Changing a nanobody against a bacterial UPF0033 domain-containing protein

The surface covered by this nanobody was a mostly helical face of a bacterial UPF0033 domain-containing protein. It offered a patch of proline, valine and leucine side chains bordered by lysine and arginine, whose long side chains can make both nonpolar and charged contacts. All structures and outcomes described here were computed, and none was confirmed by experiment.

Target sequence: MLQKVDARGVSCPLPVVMTKKAIENTKGEIEVLVDNATARENIIRLVKNLGLSAKVTNVDDEYIIHISR

Starting nanobody: QWQLVESGGGLVQAGGSLRLSCTASGFTLSDYDNAWYRQTAGNEREWVAFIFRDGMTFYAKSVKGRFTISRDNAKNTVYLQMNSLKPEDTAVYYCATVKLLSVTGFKIHWGQGTPVTVSS

The two are predicted to dock like this:
């Protein structure tokens, strides 16, 4: 089960807040879409602190962050 | 009634340090996520630092490595330690508590603000 979180156009710190909430509400994998490097870095650090795995794909000026257990 | 009261602001020379405090009343601060924002005249409030209720911390790029957010649950107080201050850090600093209303919605409870001026 994949939950998608679209956090493009959302000012910091909300992308990491939304991601953490999604992680808490689902047991499946999560795909987060962000449009800036600060949000990407914050989400990567969140995922690492939670002991989860993140895979980042860069598409044009956006990032897709796939989070898995 | 929920109140957030900031203190510790003032005038400081560039390179100096200040510690801001934000004491909550009417609720338990550690039940929520907390943040510091700042605002200059004519601009929107800018996020500075965030602490989740579980203690994880995050910072704006412009302050990372210089500012530290922390919380003292026994005193119901959140702090912002500001080191290596620059003139561009001059702003009114606001304590904030983030209350999630739904999966996608939230409400921010603001303090009154404490002014910080960094002179060159």
């Amino acid at each position: 089960m994949l939950q998608k979180v679209d956090a493009r156009g959302v000012s910091c710190p909300l992308p990491v807040v939304m991601t953490k909430k999604a992680i808490e509400n689902t047991k499946g994998e999560i795909e987060v879409l962000v449009d800036n490097a600060t949000a990407r870095e914050n989400i990567i650090r969140l995922v690492k602190n939670l002991g989860l795995s993140a895979k980042v794909t860069n598409v044009d000026d956006e990032y897709i962050i796939h989070i898995s257990r | 009634q929920w109140q957030l009261v900031e203190s510790g602001g003032g005038l400081v020379q560039a390179g100096g340090s200040l510690r801001l405090s934000c004491t909550a009343s009417g609720f338990t601060l550690s039940d929520y996520d907390n943040a510091w924002y700042r605002q200059t005249a004519g601009n929107e409030r800018e996020w500075v630092a965030f602490i989740f209720r579980d203690g994880m911390t995050f910072y704006a790029k412009s302050v990372k490595g210089r500012f530290t957010i922390s919380r003292d649950n026994a005193k119901n107080t959140v702090y912002l330690q500001m080191n290596s201050l620059k003139p561009e850090d001059t702003a009114v600093y606001y304590c904030a508590t983030v209350k999630l209303l739904s999966v996608t919605g939230f409400k921010i409870h603001w303090g009154q603000g404490t002014p910080v001026t960094v002179s060159s």

Residues are numbered sequentially along each chain, without an antibody numbering scheme. In the starting model, the nanobody's second binding loop, CDR2, laid F50, F52, M56 and F58 across the patch, while its D54 formed a salt bridge with target K20. Framework W47 rested on target C12 and P13. From the third loop, CDR3, L100 reached target K21 and F106 met target L14. Each mutant was made from, and compared with, the best design so far, called the current lead.

The first mutant combined K99V and V103I in CDR3. K99 had no stable contact, and V103 only grazed target K21 and N25. The pair outperformed the start in silico and was carried forward. V99 remained unengaged, but I103 settled against target V5 and A22. Its extra carbon probably helped it reach these nonpolar residues, although neither change was tested alone.

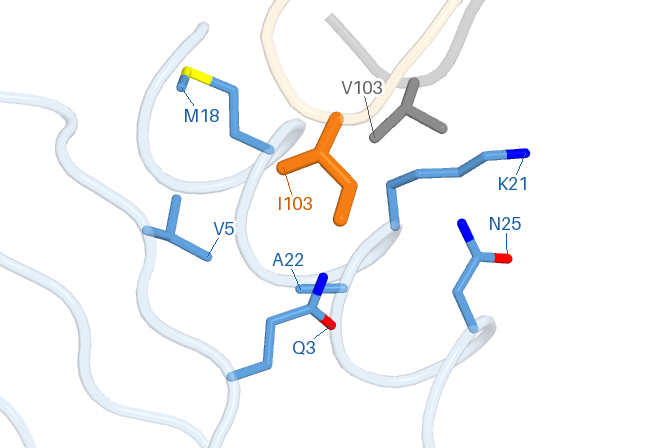
V103I near target V5, K21, A22 and N25, with the old side chain gray, the new one orange and target residues blue. In every panel, a dashed line is a polar contact in that particular model; a bond that most other predictions lack is treated as absent in the text.

F52W and M56D altered CDR2, where F52 lay against target V16, V17 and K20, and M56 against target L46, N49 and L50. This mutant scored far below the current lead and could not be placed reliably on the target. A larger ring may have fitted poorly, and a charge beside leucines is usually costly, but there were no contacts to check either idea against.

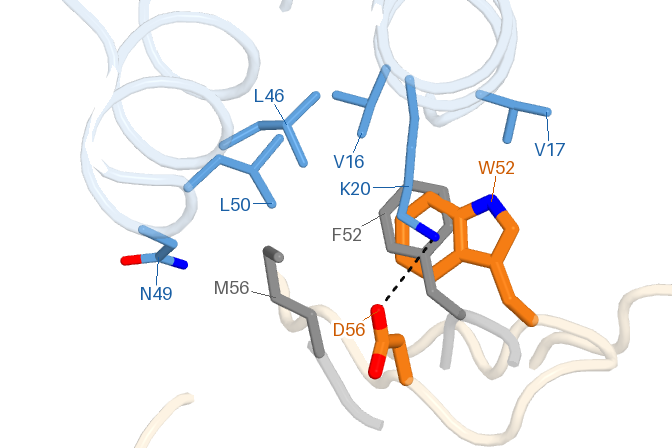
F52W and M56D with target V16, V17, K20, L46, N49 and L50.

Next, L101P replaced a leucine with no regular partner, and F106Y added a hydroxyl to the ring on target L14. The mutant came out ahead in the prediction and became the current lead. Y106 stayed on target L14, while the loop engaged target K21 more closely: P101 brushed it, I103 packed against it and L100 gained a backbone hydrogen bond to it. Proline restricts the backbone and may have favored this arrangement, though the tyrosine could also have contributed.

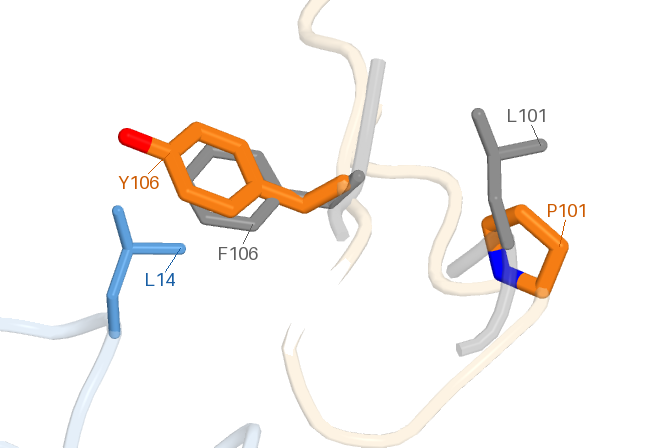
F106Y and L101P with target L14.

T57Q was paired with F58W. T57 had made a backbone hydrogen bond to target R45, and F58 had nestled among target V16, N42, R45 and L46. Together the changes were predicted to be severely damaging. The hydrogen bond disappeared, W58 missed target N42, and the binder's F52 and M56 lost target V16 and N49, respectively. The spread of these losses suggested that CDR2 had shifted.

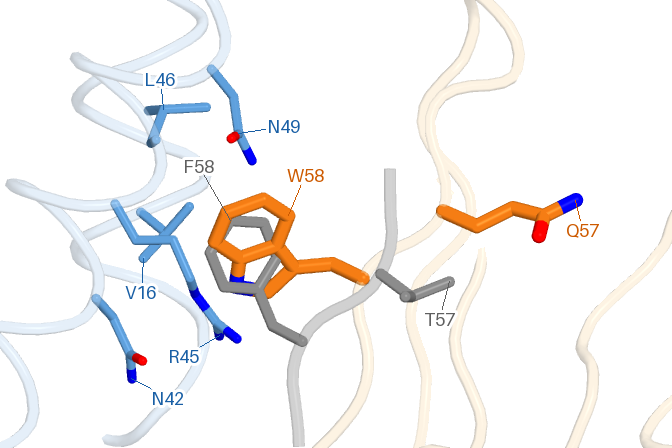
F58W and T57Q among target V16, N42, R45, L46 and N49.

F58E and S102E put glutamates in place of that same ring and of a serine that skimmed target K21. The mutant underperformed badly in silico, and no dependable complex emerged. Although target R45 and K21 carry the opposite charge, any attraction probably could not repay the loss of aromatic packing.

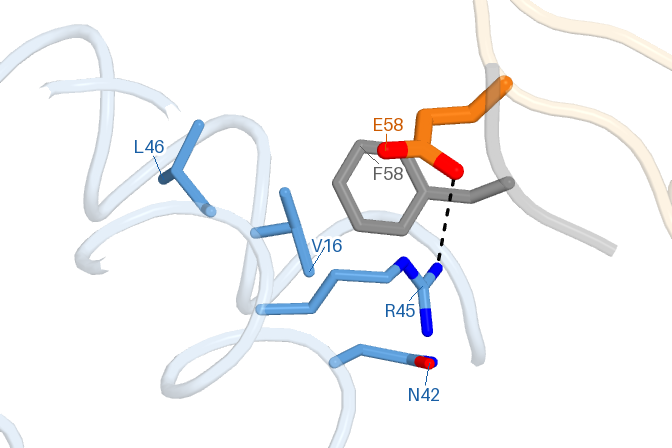
F58E with target V16, N42, R45 and L46.

V98I and S102W enlarged residues lightly touching target L14 and K21, respectively. The changes were predicted to be tolerated, scoring about level with the current lead, and were not kept. I98 sat more firmly on target L14 and binder F52 reached target L46, while W102 still only skimmed the lysine. Added contact did not amount to a better prediction.

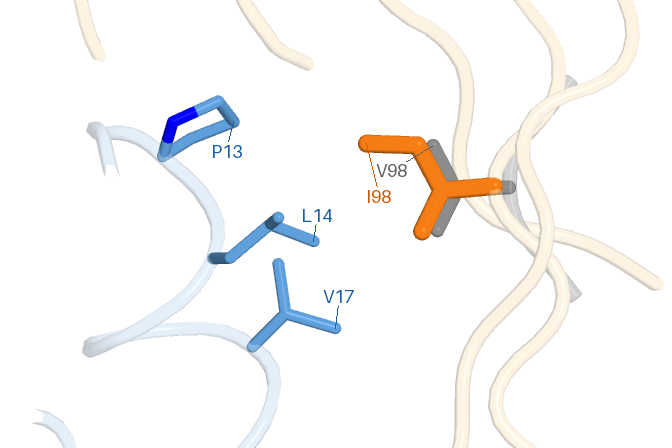
V98I beside target P13, L14 and V17.

P101L and S102G changed neighbors that both brushed target K21. This mutant scored below the current lead. G102 kept its light touch, but L101 lost contact and binder L100 lost its backbone hydrogen bond to the lysine. Removing proline and adding glycine both free the backbone, so a looser loop was a plausible cause.

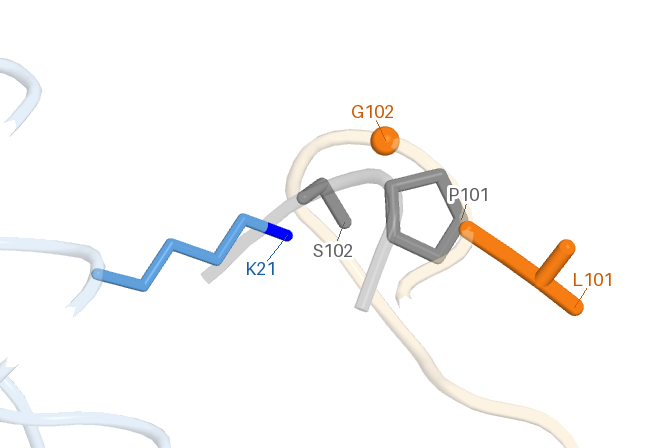
S102G and P101L near target K21.

L100Y came with Y106V. L100 had lain against target V17 and K21, and Y106 against target L14. The pair was expected to reduce affinity sharply. Y100 retained the packing without the backbone hydrogen bond, V106 made no lasting contact, and binder I103 lost target V5, K21 and A22. Adding bulk at one site while removing it at another apparently unseated CDR3.

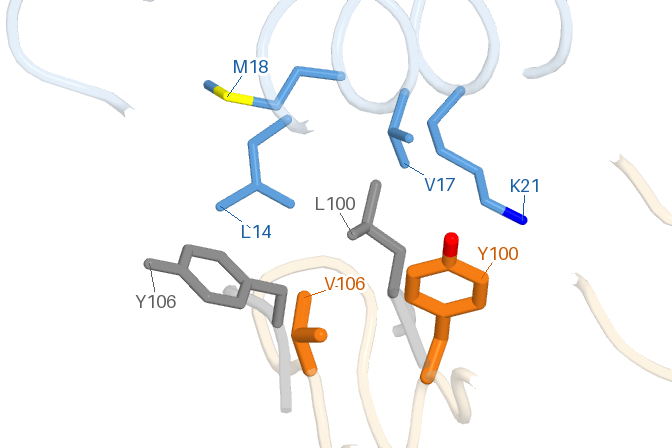
L100Y and Y106V with target L14, V17, M18 and K21.

F52W was then combined with T104F, changing the ring on target V16, V17 and K20 and a threonine that had no consistent partner at this stage. The mutant fell far behind in the prediction. Its placement was too uncertain to explain why, though the recurrence of F52W cast suspicion on the tryptophan.

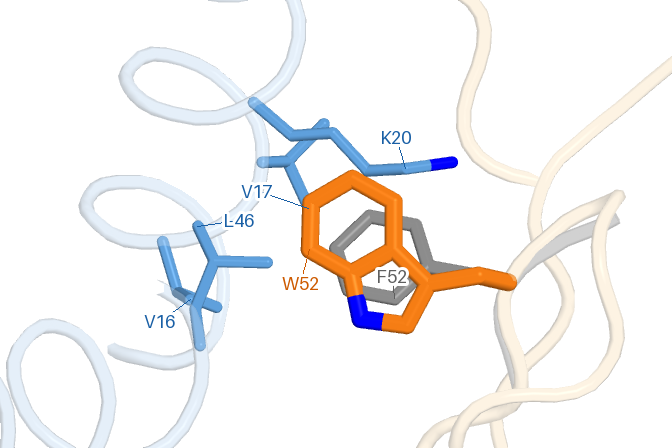
F52W with target V16, V17, K20 and L46.

F52I made that ring a smaller, branched side chain, while V98Q replaced a valine at the edge of target L14. The result scored far below the current lead. I52 kept target K20 but lost both valines, and Q98 merely grazed target P13 and V17. Target K20 switched its salt bridge from binder D54 to D33, and binder I103 lost target V5. Isoleucine probably could not span the patch as phenylalanine had.

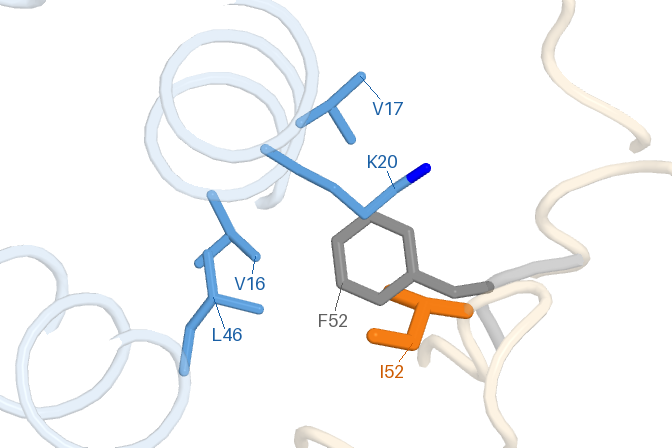
F52I beside target V16, V17, K20 and L46.

F50M and T57L replaced the ring on target P13 and V17 and the threonine bonded to target R45. They were predicted to be highly damaging. M50 kept the same partners, but L57 lost the hydrogen bond and binder L100 no longer packed against target K21. These losses may have mattered, as may the exchange of a flat ring for a flexible chain.

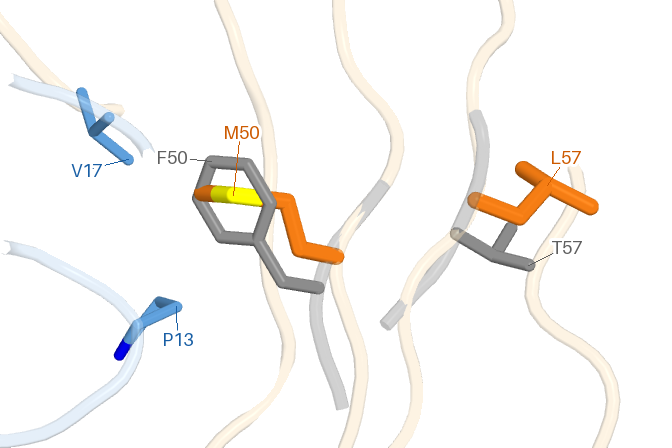
F50M and T57L with target P13 and V17.

F50D and Y106I exchanged the rings over target P13 and V17 and over target L14. The mutant underperformed by a wide margin in silico, with no trustworthy arrangement of the two proteins. Burying aspartate against nonpolar residues was a likely penalty, though its share could not be separated.

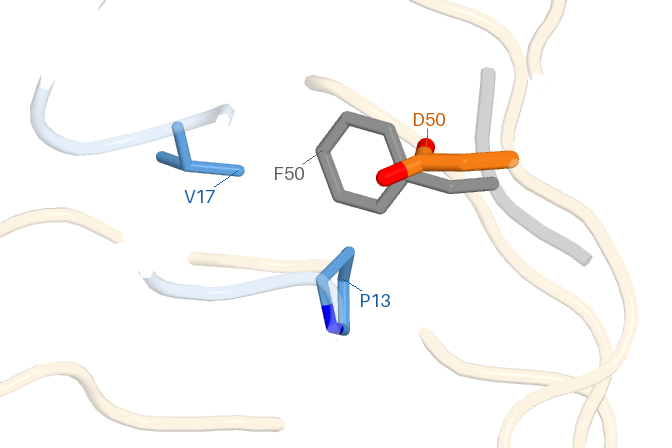
F50D near target P13 and V17.

At the same positions, facing the same target residues, another mutant carried F50V and Y106R. It too came out far behind in the prediction and lacked a credible binding geometry. Valine may have been too short to replace the ring, and arginine a poor match for a leucine.

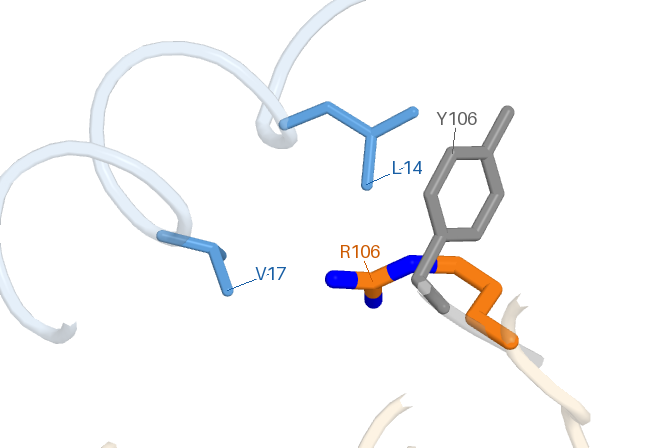
Y106R near target L14 and V17.

L29V in CDR1 and G105R in CDR3 changed residues with no persistent target contact. The pair was predicted to be advantageous, and both changes entered the current lead. Neither new side chain engaged the target steadily, so the contacts did not explain the gain.

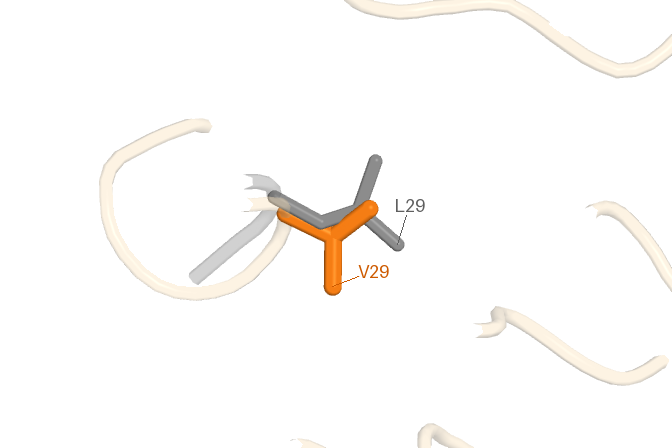
L29V, with no target residue close enough to draw.

F52I was next joined by S102R, altering the ring on target V16, V17 and K20 and the serine beside target K21. This mutant scored far below the current lead. R102 hardly met the target, I52 again lost the valines, and binder D33 again took over the salt bridge from D54. Seeing this pattern with a different companion change pointed toward position 52.

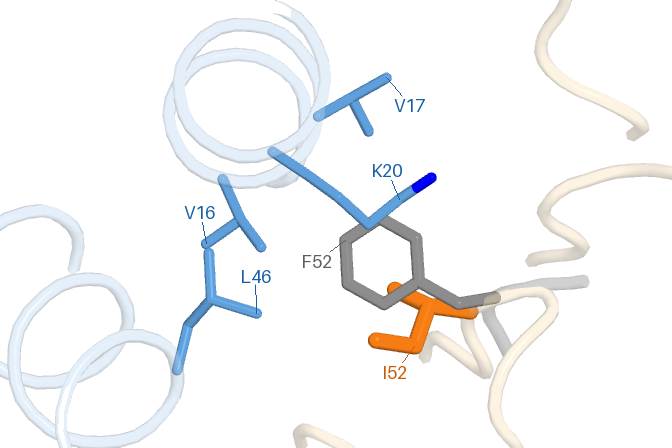
F52I with target V16, V17, K20 and L46.

F52W and F58W enlarged both rings that shared target V16. The changes were expected to reduce affinity greatly. W52 kept its partners, but W58 lost target V16 and N42. Binder T57 lost its hydrogen bond, M56 traded target N49 for K20, and D54 came near the like charge of target E24. The added bulk seemed to displace the surrounding loop.

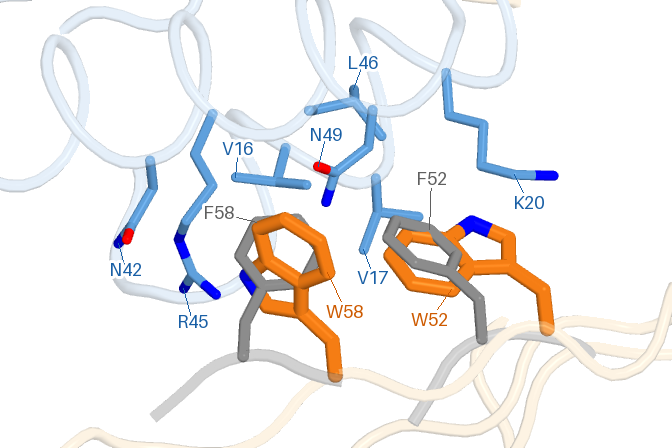
F58W and F52W among target V16, V17, K20, N42, R45 and L46.

T57D and I103Y replaced the threonine bonded to target R45 and the isoleucine that now lay against target Q3, V5, K21 and A22. The mutant underperformed in silico. Yet D57 kept the backbone bond, Y103 kept the packing and added a hydrogen bond to target Q3, and binder K64 no longer sat near the like charge of target R45. The contacts left this decline unexplained.

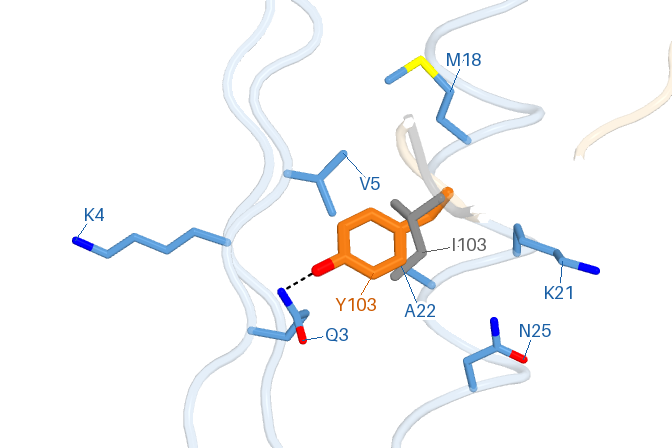
I103Y with target Q3, V5, K21 and A22.

F52W with S102R revisited the ring on target V16, V17 and K20 and the serine skimming target K21. It came out far behind in the prediction. Both positions kept their contacts, but binder T57 lost its hydrogen bond, M56 moved from target N49 to K20, and D54 approached target E24. Because this rearrangement had now appeared without F58W, the tryptophan at 52 was its likely source.

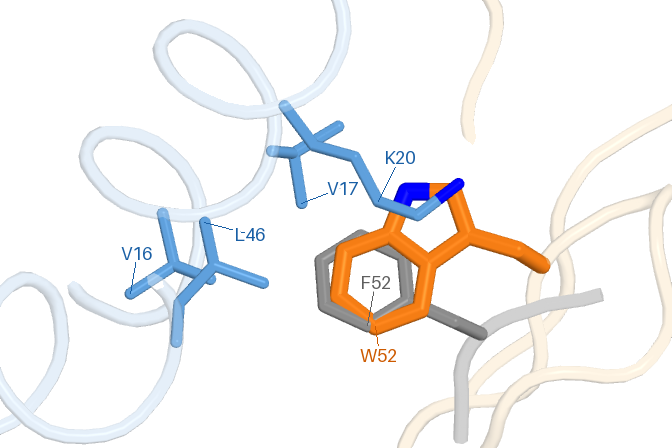
F52W beside target V16, V17, K20 and L46.

T57I and I103L changed the residue bonded to target R45 and the one covering target Q3, V5, K21 and A22. The mutant scored below the current lead. I57 preserved the backbone bond, while L103 lost only target V5. Leucine's different branching may have suited that corner less well, although losing the threonine could also have counted.

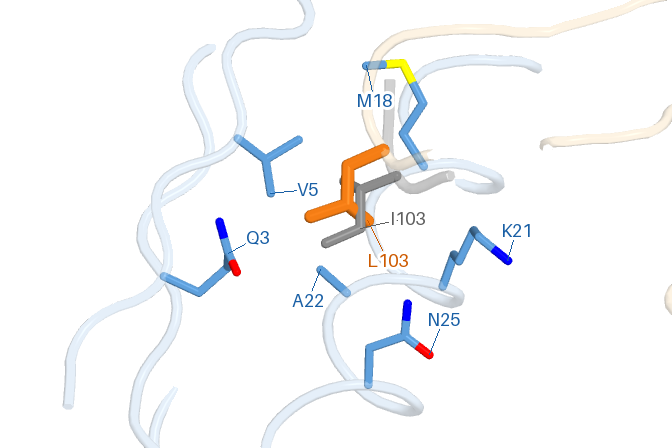
I103L with target Q3, V5, K21 and A22.

The best design overall carried L29V, K99V, L101P, V103I, G105R and F106Y. It far outperformed the start in silico, and its interface was confidently modelled, with binder L100 and T104 also resting on target M18.

Final nanobody: QWQLVESGGGLVQAGGSLRLSCTASGFTVSDYDNAWYRQTAGNEREWVAFIFRDGMTFYAKSVKGRFTISRDNAKNTVYLQMNSLKPEDTAVYYCATVVLPSITRYKIHWGQGTPVTVSS

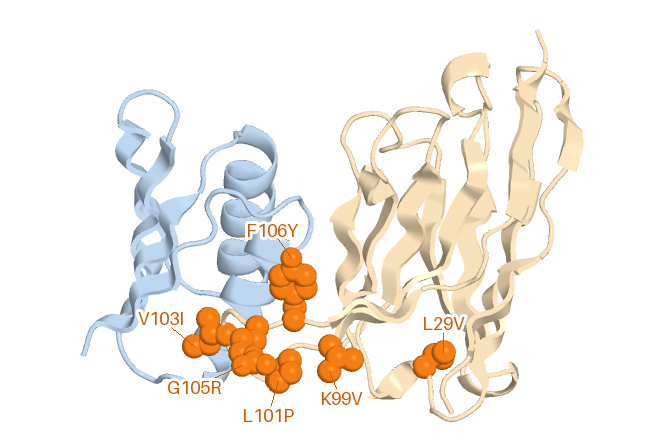
The final complex, with the target pale blue, the binder pale orange and side chains that differ from the start as orange spheres.

Since every mutant carried paired changes, the preferences of single positions remain inferences. The predictions favored a CDR2 built on phenylalanines: F50 over target P13 and V17, F52 over target V16, V17 and K20, and F58 among target V16, N42, R45 and L46. Around them, the best design retained W47 and M56 for packing, D54 for the salt bridge to target K20, and T57 with its backbone bond to target R45. Every mutant replacing that threonine fell behind, even when the bond survived.

In CDR3, the predictions favored leucine at 100 against target V17, M18 and K21, proline at 101, isoleucine at 103 reaching target V5 and A22, and an aromatic ring at 106 on target L14. They argued against loosening this loop, putting acidic side chains on the nonpolar patch, enlarging binder positions 52 or 58 to tryptophan, or exchanging the CDR2 rings for nonaromatic side chains.